# Reading a nanobody interface with a VRR-NUC domain-containing protein

The starting design is a nanobody (VHH) modelled against a VRR-NUC domain-containing protein from Spirochaetia.

Target sequence: MEASFEGFTEEQKEEYKRCARLVHQAFLRAEPISGGFRLYLNAGRPSTDAPVSQVDGRTDFLLTKQDLQSFARLEMKACPFLTLTPAEKQETLILDMVESPEAQGFLQSHLKSYGYL

Starting nanobody: ELQLVESGGGLVQAGGSLTVSCAASGFTFGLFEMGWSRQAPGKERELVAGITKDDSTNYADTVKGRFTISRDNAKNTLYLQMNSLKPEDTAMYYCARIFTDPLDPSKDSFYWGQGTQVTVSG

Co-folded model of the target and the binder:
């Protein structure tokens, strides 16, 4: 099982990159759940006295729930064997990622490639 | 919640030594590359030391041989030992969690603490 970006418009590719960067920047930890993993994601800003960010060209560094929903839709379009469920719990965003039985092992490898595992 | 809290800054004489620390919380500390940056008044931010999750280290030329970065994953703490300090080392020192964008490995982004002031007189 592999991700496929065939059929993405250029606009969808750019939106995916934008959202994926925000998710990666916000990543805190992952824990196993039935059929996959739960990601915990920072929804807050860095300290108000934080130094200049080297994040290229972006004016906002906050992952919103809307950004996470967009990421989930695009990720599921690329990986139709995944079910991604965004949620918010207190001041933390959560992404539950569940793979189909036919894709067992995909999430372990995928998340390890991002440095999440 | 993600937090990086620096401590241990202060006033030190030229030629002296100082260790600054960073207490990290709210994320899996051992999975990330960490670093120290500094910013002197009127200067741009400079990354002076980095340490990978596998404990490989790197240093800016201006501090190589004088500064040592280390980490204690059991305590979620990052350290910078600074020896042979010079007045030019005077700066606000910031702990950084470093993220290399997997979609563009030429781009790094940083999450910073609030900093600890190091002042070298002499």
């Amino acid at each position: 099982m592999e991700a496929s970006f065939e059929g993405f418009t250029e606009e969808q590719k750019e939106e995916y990159k934008r959202c994926a960067r925000l998710v990666h920047q916000a990543f805190l930890r992952a824990e196993p759940i039935s059929g996959g993993f739960r990601l915990y994601l920072n929804a807050g800003r860095p300290s108000t006295d934080a130094p200049v960010s080297q994040v290229d060209g972006r004016t906002d560094f906050l992952l919103t729930k809307q950004d996470l929903q967009s990421f989930a839709r695009l990720e599921m379009k690329a990986c139709p064997f995944l079910t991604l469920t965004p949620a918010e719990k207190q001041e933390t965003l959560i992404l539950d990622m569940v793979e189909s039985p036919e894709a067992q092992g995909f999430l372990q490898s995928h998340l390890k490639s991002y440095g999440y595992l | 919640e993600l937090q990086l809290v620096e401590s241990g800054g202060g006033l030190v004489q030229a030629g002296g030594s100082l260790t600054v620390s960073c207490a990290a919380s709210g994320f899996t500390f051992g999975l990330f590359e960490m670093g120290w940056s500094r910013q002197a008044p009127g200067k741009e931010r400079e990354l002076v030391a980095g340490i990978t999750k596998d404990d490989s280290t790197n240093y800016a030329d201006t501090v190589k041989g004088r500064f040592t970065i280390s980490r204690d994953n059991a305590k979620n703490t990052l350290y910078l030992q600074m020896n042979s300090l010079k007045p030019e080392d005077t700066a606000m020192y910031y702990c950084a969690r470093i993220f290399t964008d997997p979609l563009d490995p030429s781009k790094d982004s940083f999450y910073w603490g609030q900093g600890t002031q190091v002042t070298v007189s002499g």

Every structure here, and every gain, loss or lack of change in binding, is computed rather than measured. Numbering runs sequentially along each chain and follows no antibody scheme.

The nanobody meets the target mainly through two loops. In CDR1, binder F27 rests against target L28, as does framework residue L2, and binder T28 forms a backbone-to-backbone hydrogen bond with the same leucine. Binder L31 touches target L117, and binder F32 meets the target's own F27.

In CDR3, R97 hydrogen-bonds to the target backbone at Q25 and F27. Binder F99, P102 and L103 lie along the target helix bearing K17 and H24, with P102 also reaching target Y114. Salt bridges join binder D101 to target R21 and binder K107 to target D56. Binder Y111 touches target P46, while framework residues R45, Y94 and W112 gather around target P51.

Each candidate is made from, and compared with, the best design so far, called the reference.

## Y111W

With Y111W, the nanobody is predicted to bind about as tightly as the starting design. The tryptophan gives up target P46, lies against target Q25 and N42, and hydrogen-bonds to the Q25 backbone. Its neighbour W112 loses target P51, so gains and losses may cancel. The mutation is not kept.

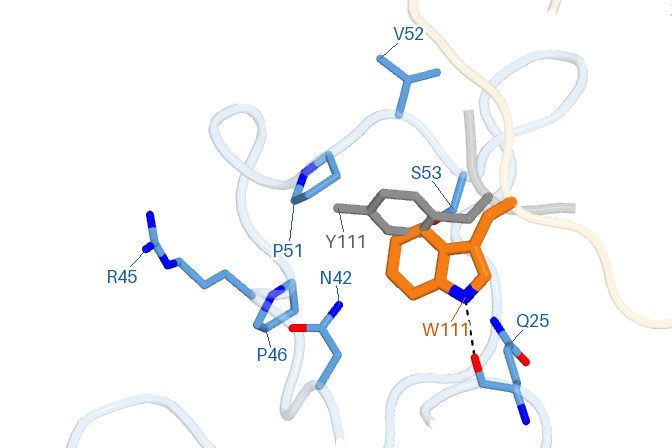
Y111W near target Q25, N42 and P46, with the old side chain gray, the new one orange and target residues blue. These views use one predicted model apiece and draw its polar contacts as dashes; the description keeps to bonds found in a majority of the models.

## F27K

The F27K candidate is predicted to bind far more weakly. The original ring covers target L28, whereas the lysine variant cannot be placed reliably on the target. A flexible, charged side chain is probably a poor partner for that nonpolar leucine, and binder F27 stays.

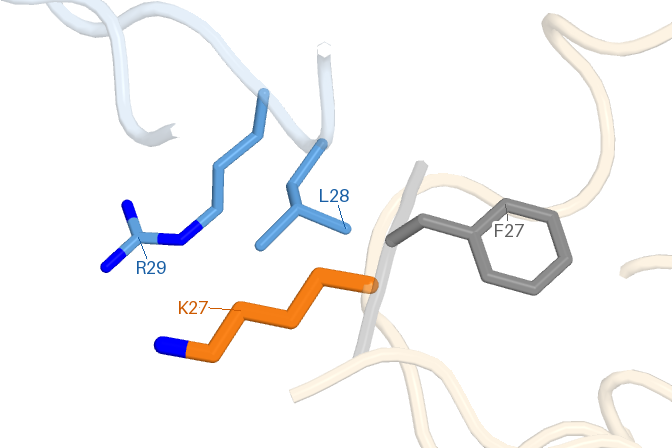
F27K laid onto the reference pose, beside target L28 and R29.

## F32Y

Adding a hydroxyl through F32Y weakens predicted binding. Binder F32 sits against target F27, and with tyrosine the model finds no dependable arrangement. The hydroxyl may be costly to bury in a nonpolar contact. The reference is unchanged.

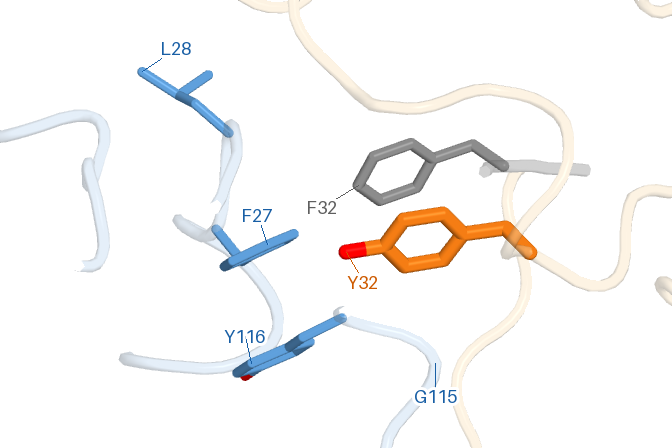
F32Y with target F27, L28 and Y116.

## L103Y

L103Y leaves predicted binding about the same. Leucine touches target K17, and tyrosine extends this to A20 and R21. However, the nanobody shifts: binder P102 loses target Y114, and binder W112 trades target P51 for Q54. The broader contact brings no net benefit, and the candidate is set aside.

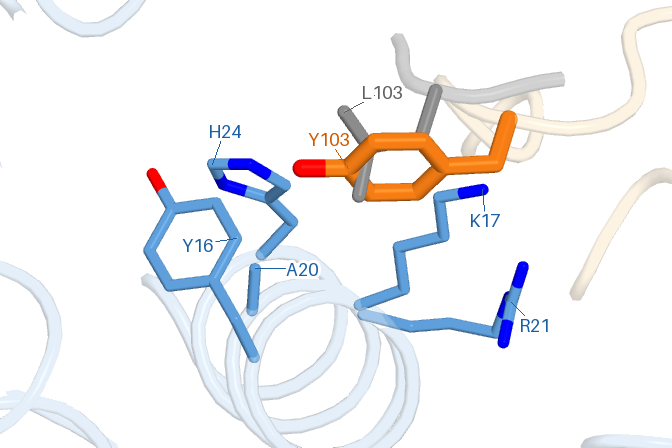
L103Y alongside target K17, A20 and R21.

## K53R

K53R, in CDR2, also makes little difference to predicted binding. The lysine has no steady partner, while arginine hydrogen-bonds to the backbone of target L117. Elsewhere, binder L103 leaves target K17 and binder W112 leaves target P51, which may offset the new bond. Lysine is retained.

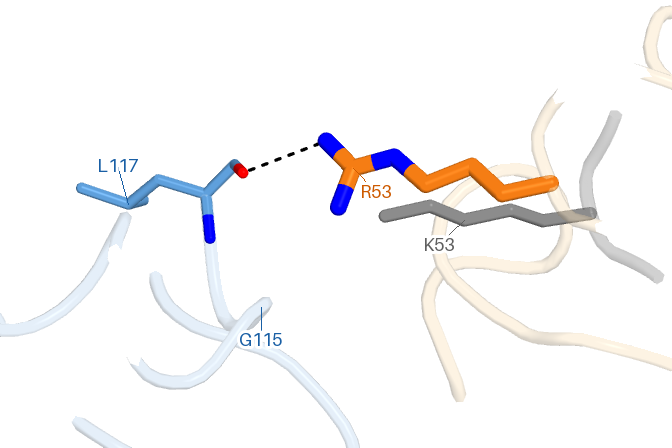
K53R near target G115 and L117.

## L103F

The L103F candidate is predicted to bind more tightly and becomes the reference. Where leucine reaches only target K17, phenylalanine spans Y16, K17, A20 and R21. The pose adjusts, bringing binder L2 to target F61 and taking binder P102 off target Y114.

Lysine and arginine have long hydrocarbon stems, so even a charged helix can offer a surface for an aromatic ring. Tyrosine covers much of this patch without a predicted gain, which suggests that its hydroxyl carries a cost or favors a different seating.

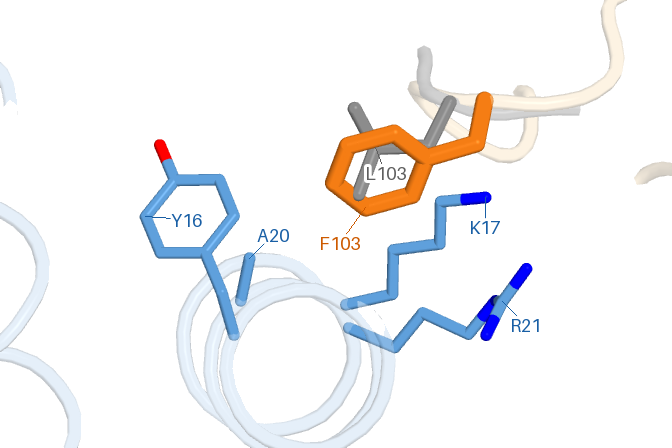
L103F with target Y16, K17, A20 and R21.

## D101T/P102A

Together, D101T/P102A give a candidate predicted to bind far more weakly. In the reference, D101 forms a salt bridge with target R21 and P102 rests on target H24; the double mutant has no trustworthy placement. Losing the charge, the proline's rigidity or both could be responsible. Neither mutation is kept.

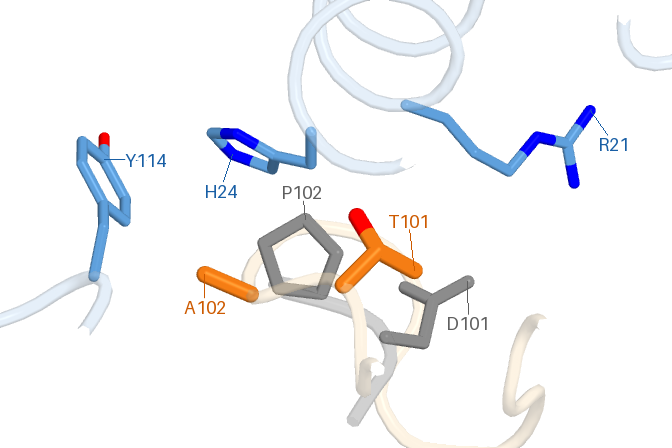
D101T/P102A near target R21, H24 and Y114.

## P102L

Predicted binding falls sharply with P102L alone. Proline's contact with target H24 gives way to a complex that cannot be modelled with confidence. Leucine is also nonpolar, so proline's compact shape or its restraint of the loop backbone is probably what matters. Proline stays.

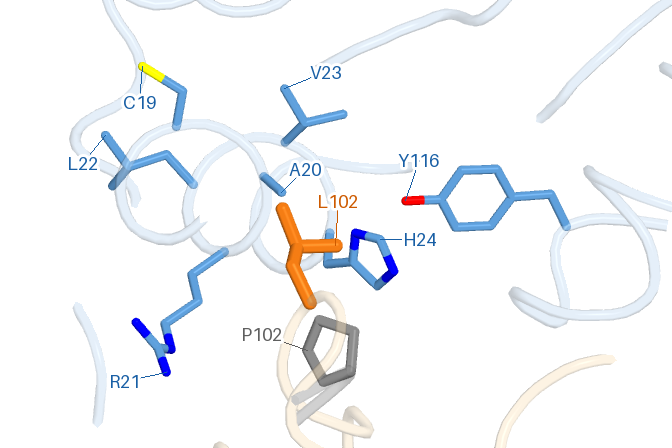
P102L superimposed on the reference pose, with target A20, R21 and H24.

## T28V

With T28V, the nanobody is predicted to bind more weakly, so threonine remains. Valine touches target R29 in a shifted pose, but the backbone hydrogen bond to target L28 is no longer seen. Replacing a hydroxyl with a methyl group may reposition CDR1: a side chain can influence a bond made entirely by backbone atoms.

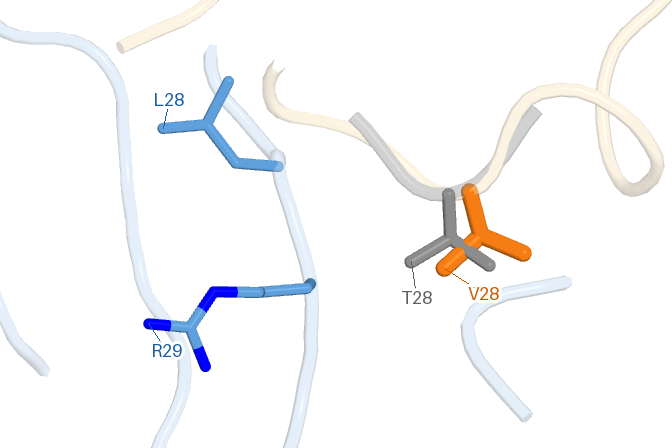
T28V beside target L28 and R29.

## F99Y

F99Y is essentially neutral for predicted binding and is not carried forward. Both rings contact target H24, but tyrosine exchanges target Y116 for Q25 as the pose moves. Binder L2 loses target F61, binder F103 loses target Y16, and binder S109 loses a hydrogen bond to target Q25. These peripheral contacts appear to be dispensable or compensated.

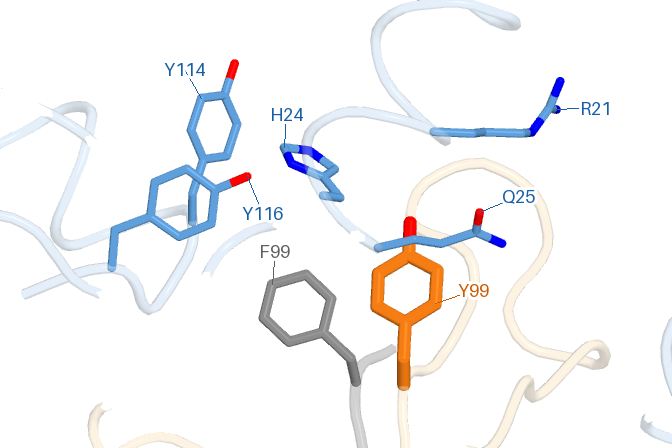
F99Y among target H24, Q25 and Y116.

## D55G/D108R

The D55G/D108R candidate is predicted to bind more tightly, and both mutations join L103F in the reference. Neither aspartate has a steady target contact, nor does the new glycine, and R108 only grazes target Q54 and V55. The pose shifts and binder L2 leaves target F61.

These contacts do not explain the gain. Removing negative charge might ease the approach to the target loop carrying D56, or glycine might relax CDR2, but neither mutation can be credited alone.

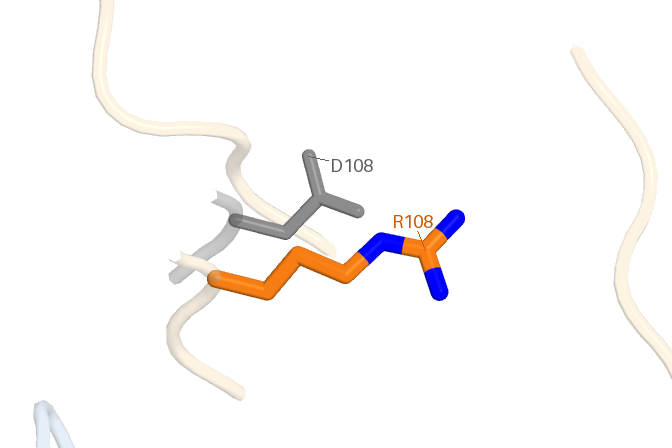
The binder's D108R mutation, with no target residue near enough to be drawn.

## T28I

T28I is predicted to weaken binding greatly and is dropped. Threonine supports the backbone pairing with target L28, whereas isoleucine yields no reliable bound structure. Taken with valine, this suggests that the position prefers a small polar side chain and suffers more as nonpolar bulk grows.

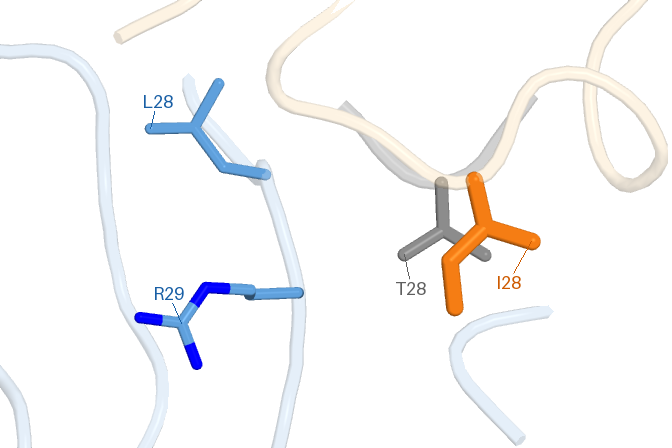
T28I next to target L28 and R29.

## D101N

The D101N candidate is predicted to bind far more weakly. Asparagine is close to aspartate in size but cannot form the salt bridge with target R21, and the nanobody's position becomes uncertain. This comparison points to the negative charge as important, and D101 is retained.

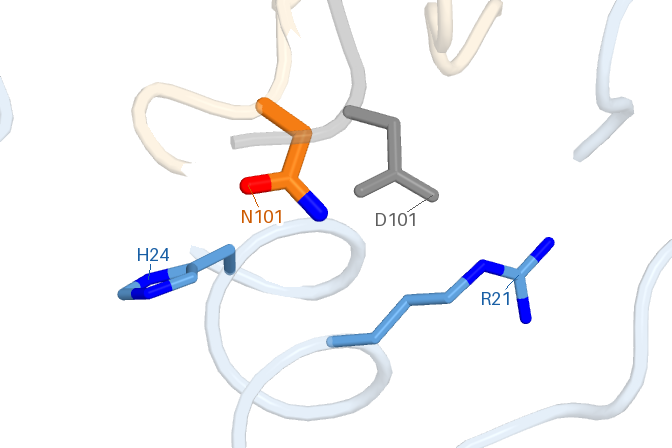
D101N with target R21 and H24.

## L31W/R97A

Combining L31W/R97A produces a large drop in predicted binding. In the reference, L31 touches target Y116 and R97 hydrogen-bonds to the backbone of target Q25 and F27; the candidate settles into no convincing pose. Tryptophan may crowd its site, and alanine cannot supply those side-chain bonds, but the two effects cannot be separated. Both mutations are discarded.

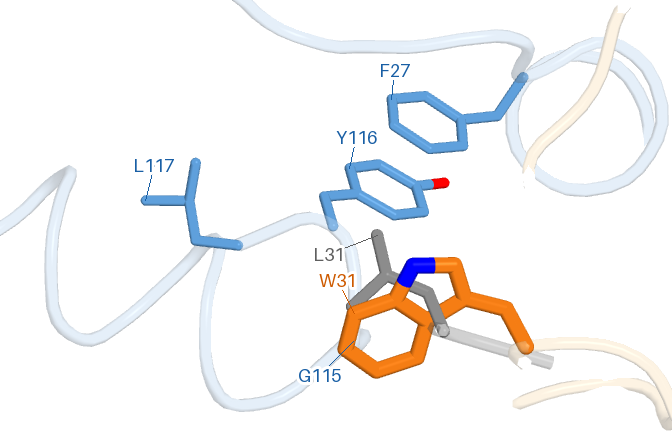
L31W near target F27, Y116 and L117.

## F99V

With F99V, the nanobody is predicted to bind more tightly, and this candidate becomes the reference. Valine keeps the contact with target H24 and gives up Q25. Meanwhile, binder T100 gains a backbone hydrogen bond to target H24, and binder P102 reaches target R21. A smaller side chain than phenylalanine or tyrosine probably lets the surrounding loop settle closer to the helix.

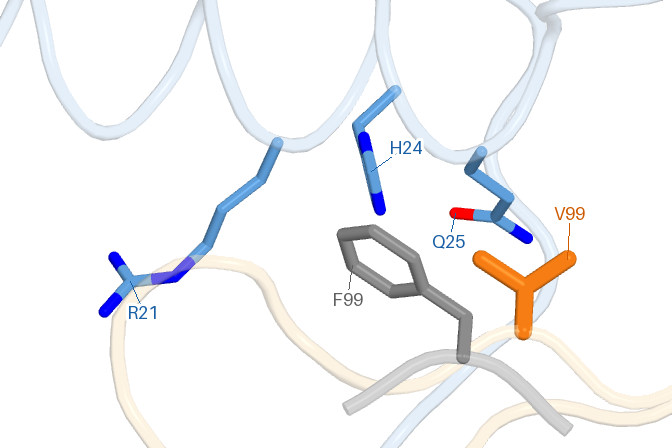
F99V alongside target R21, H24 and Q25.

## R97K

Predicted binding holds roughly steady with R97K. Lysine preserves the hydrogen bond to the backbone of target F27 but not the one to Q25. A long, positively charged donor may therefore be sufficient here. With no gain, the reference keeps arginine.

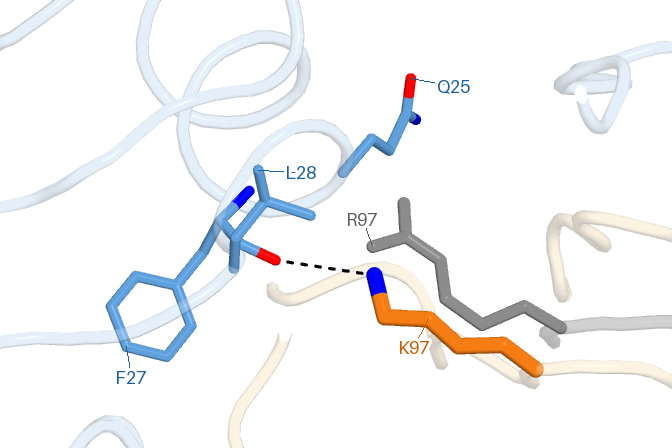
R97K with target Q25, F27 and L28.

## D101E

The D101E candidate is predicted to bind far more weakly and is not kept. Glutamate preserves the salt bridge with target R21, but its charge also lies close to the negative target D56. Binder F103 loses target R21, binder F110 loses target S53, and binder Y111 loses a hydrogen bond to the target Q25 backbone. The extra methylene probably introduces repulsion and disturbs the fit of CDR3.

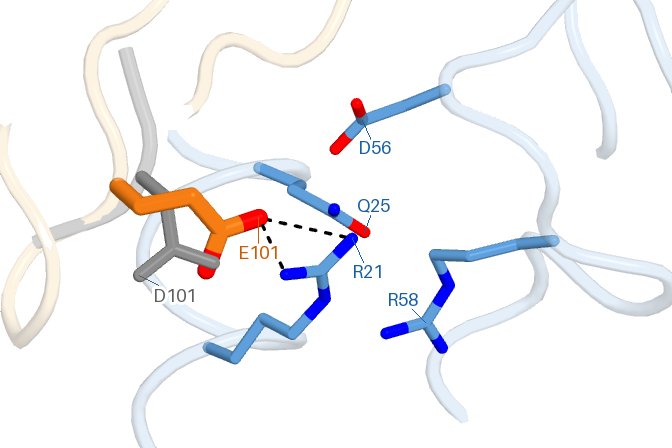
D101E among target R21, Q25, D56 and R58.

## F27Y

F27Y gives a nanobody predicted to bind more weakly, so phenylalanine stays. The ring still lies against target L28, but binder R97 loses its bond to the target Q25 backbone and binder F110 leaves target S53. Since R97K loses the same bond without harm, that loss alone is an unlikely explanation. As with lysine at binder position 27, added polarity may be unwelcome.

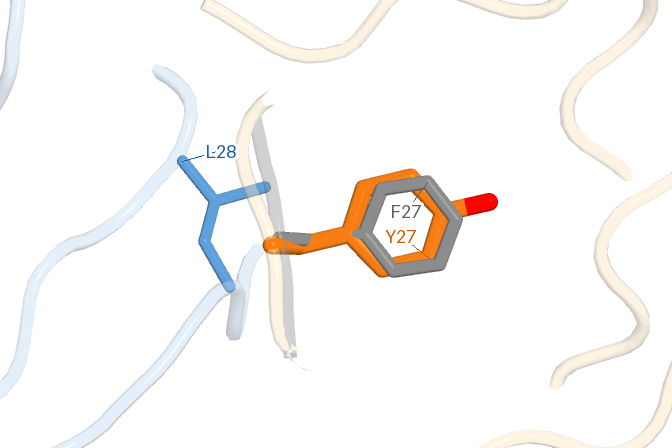
F27Y beside target L28.

## The design carrying D55G/F99V/L103F/D108R

The best design overall carries D55G/F99V/L103F/D108R. It is predicted to bind far more tightly than the starting nanobody, although confidence in its modelled interface is only moderate.

Final sequence: ELQLVESGGGLVQAGGSLTVSCAASGFTFGLFEMGWSRQAPGKERELVAGITKDGSTNYADTVKGRFTISRDNAKNTLYLQMNSLKPEDTAMYYCARIVTDPFDPSKRSFYWGQGTQVTVSG

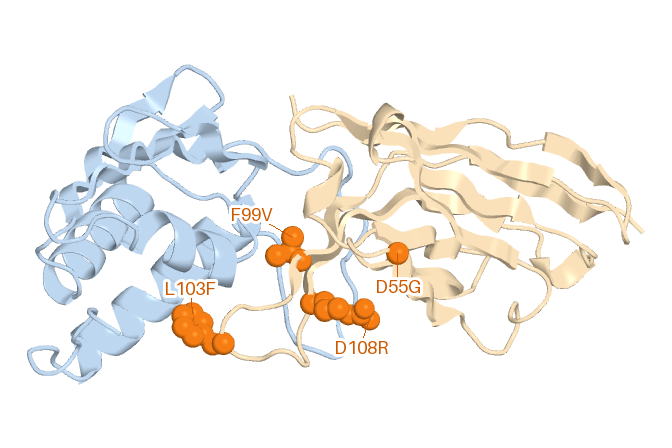
The whole final complex, with the target pale blue, the binder pale orange and side chains that differ from the start as orange spheres.

## What the target wants from a binder

Along the target helix from K17 to Q25, the predictions favor a closely fitted CDR3: a compact valine at 99, aspartate at 101 facing target R21, proline at 102 against target H24, and phenylalanine at 103. Position 101 appears to need both the charge and the short reach of aspartate.

Around target F27 and L28, they favor phenylalanines at binder 27 and 32, threonine at 28 for the backbone pairing, and arginine or lysine at 97 to donate a hydrogen bond to the target backbone. Glycine at binder 55 and arginine at 108 are favored as a pair, for reasons the contacts leave open.

The predictions argue against adding polarity at binder 27 or 32, placing nonpolar branched residues at 28, neutralizing or lengthening D101, and replacing P102 with leucine. New contacts at binder 53 or 111 bring no expected gain in binding when others are lost in exchange.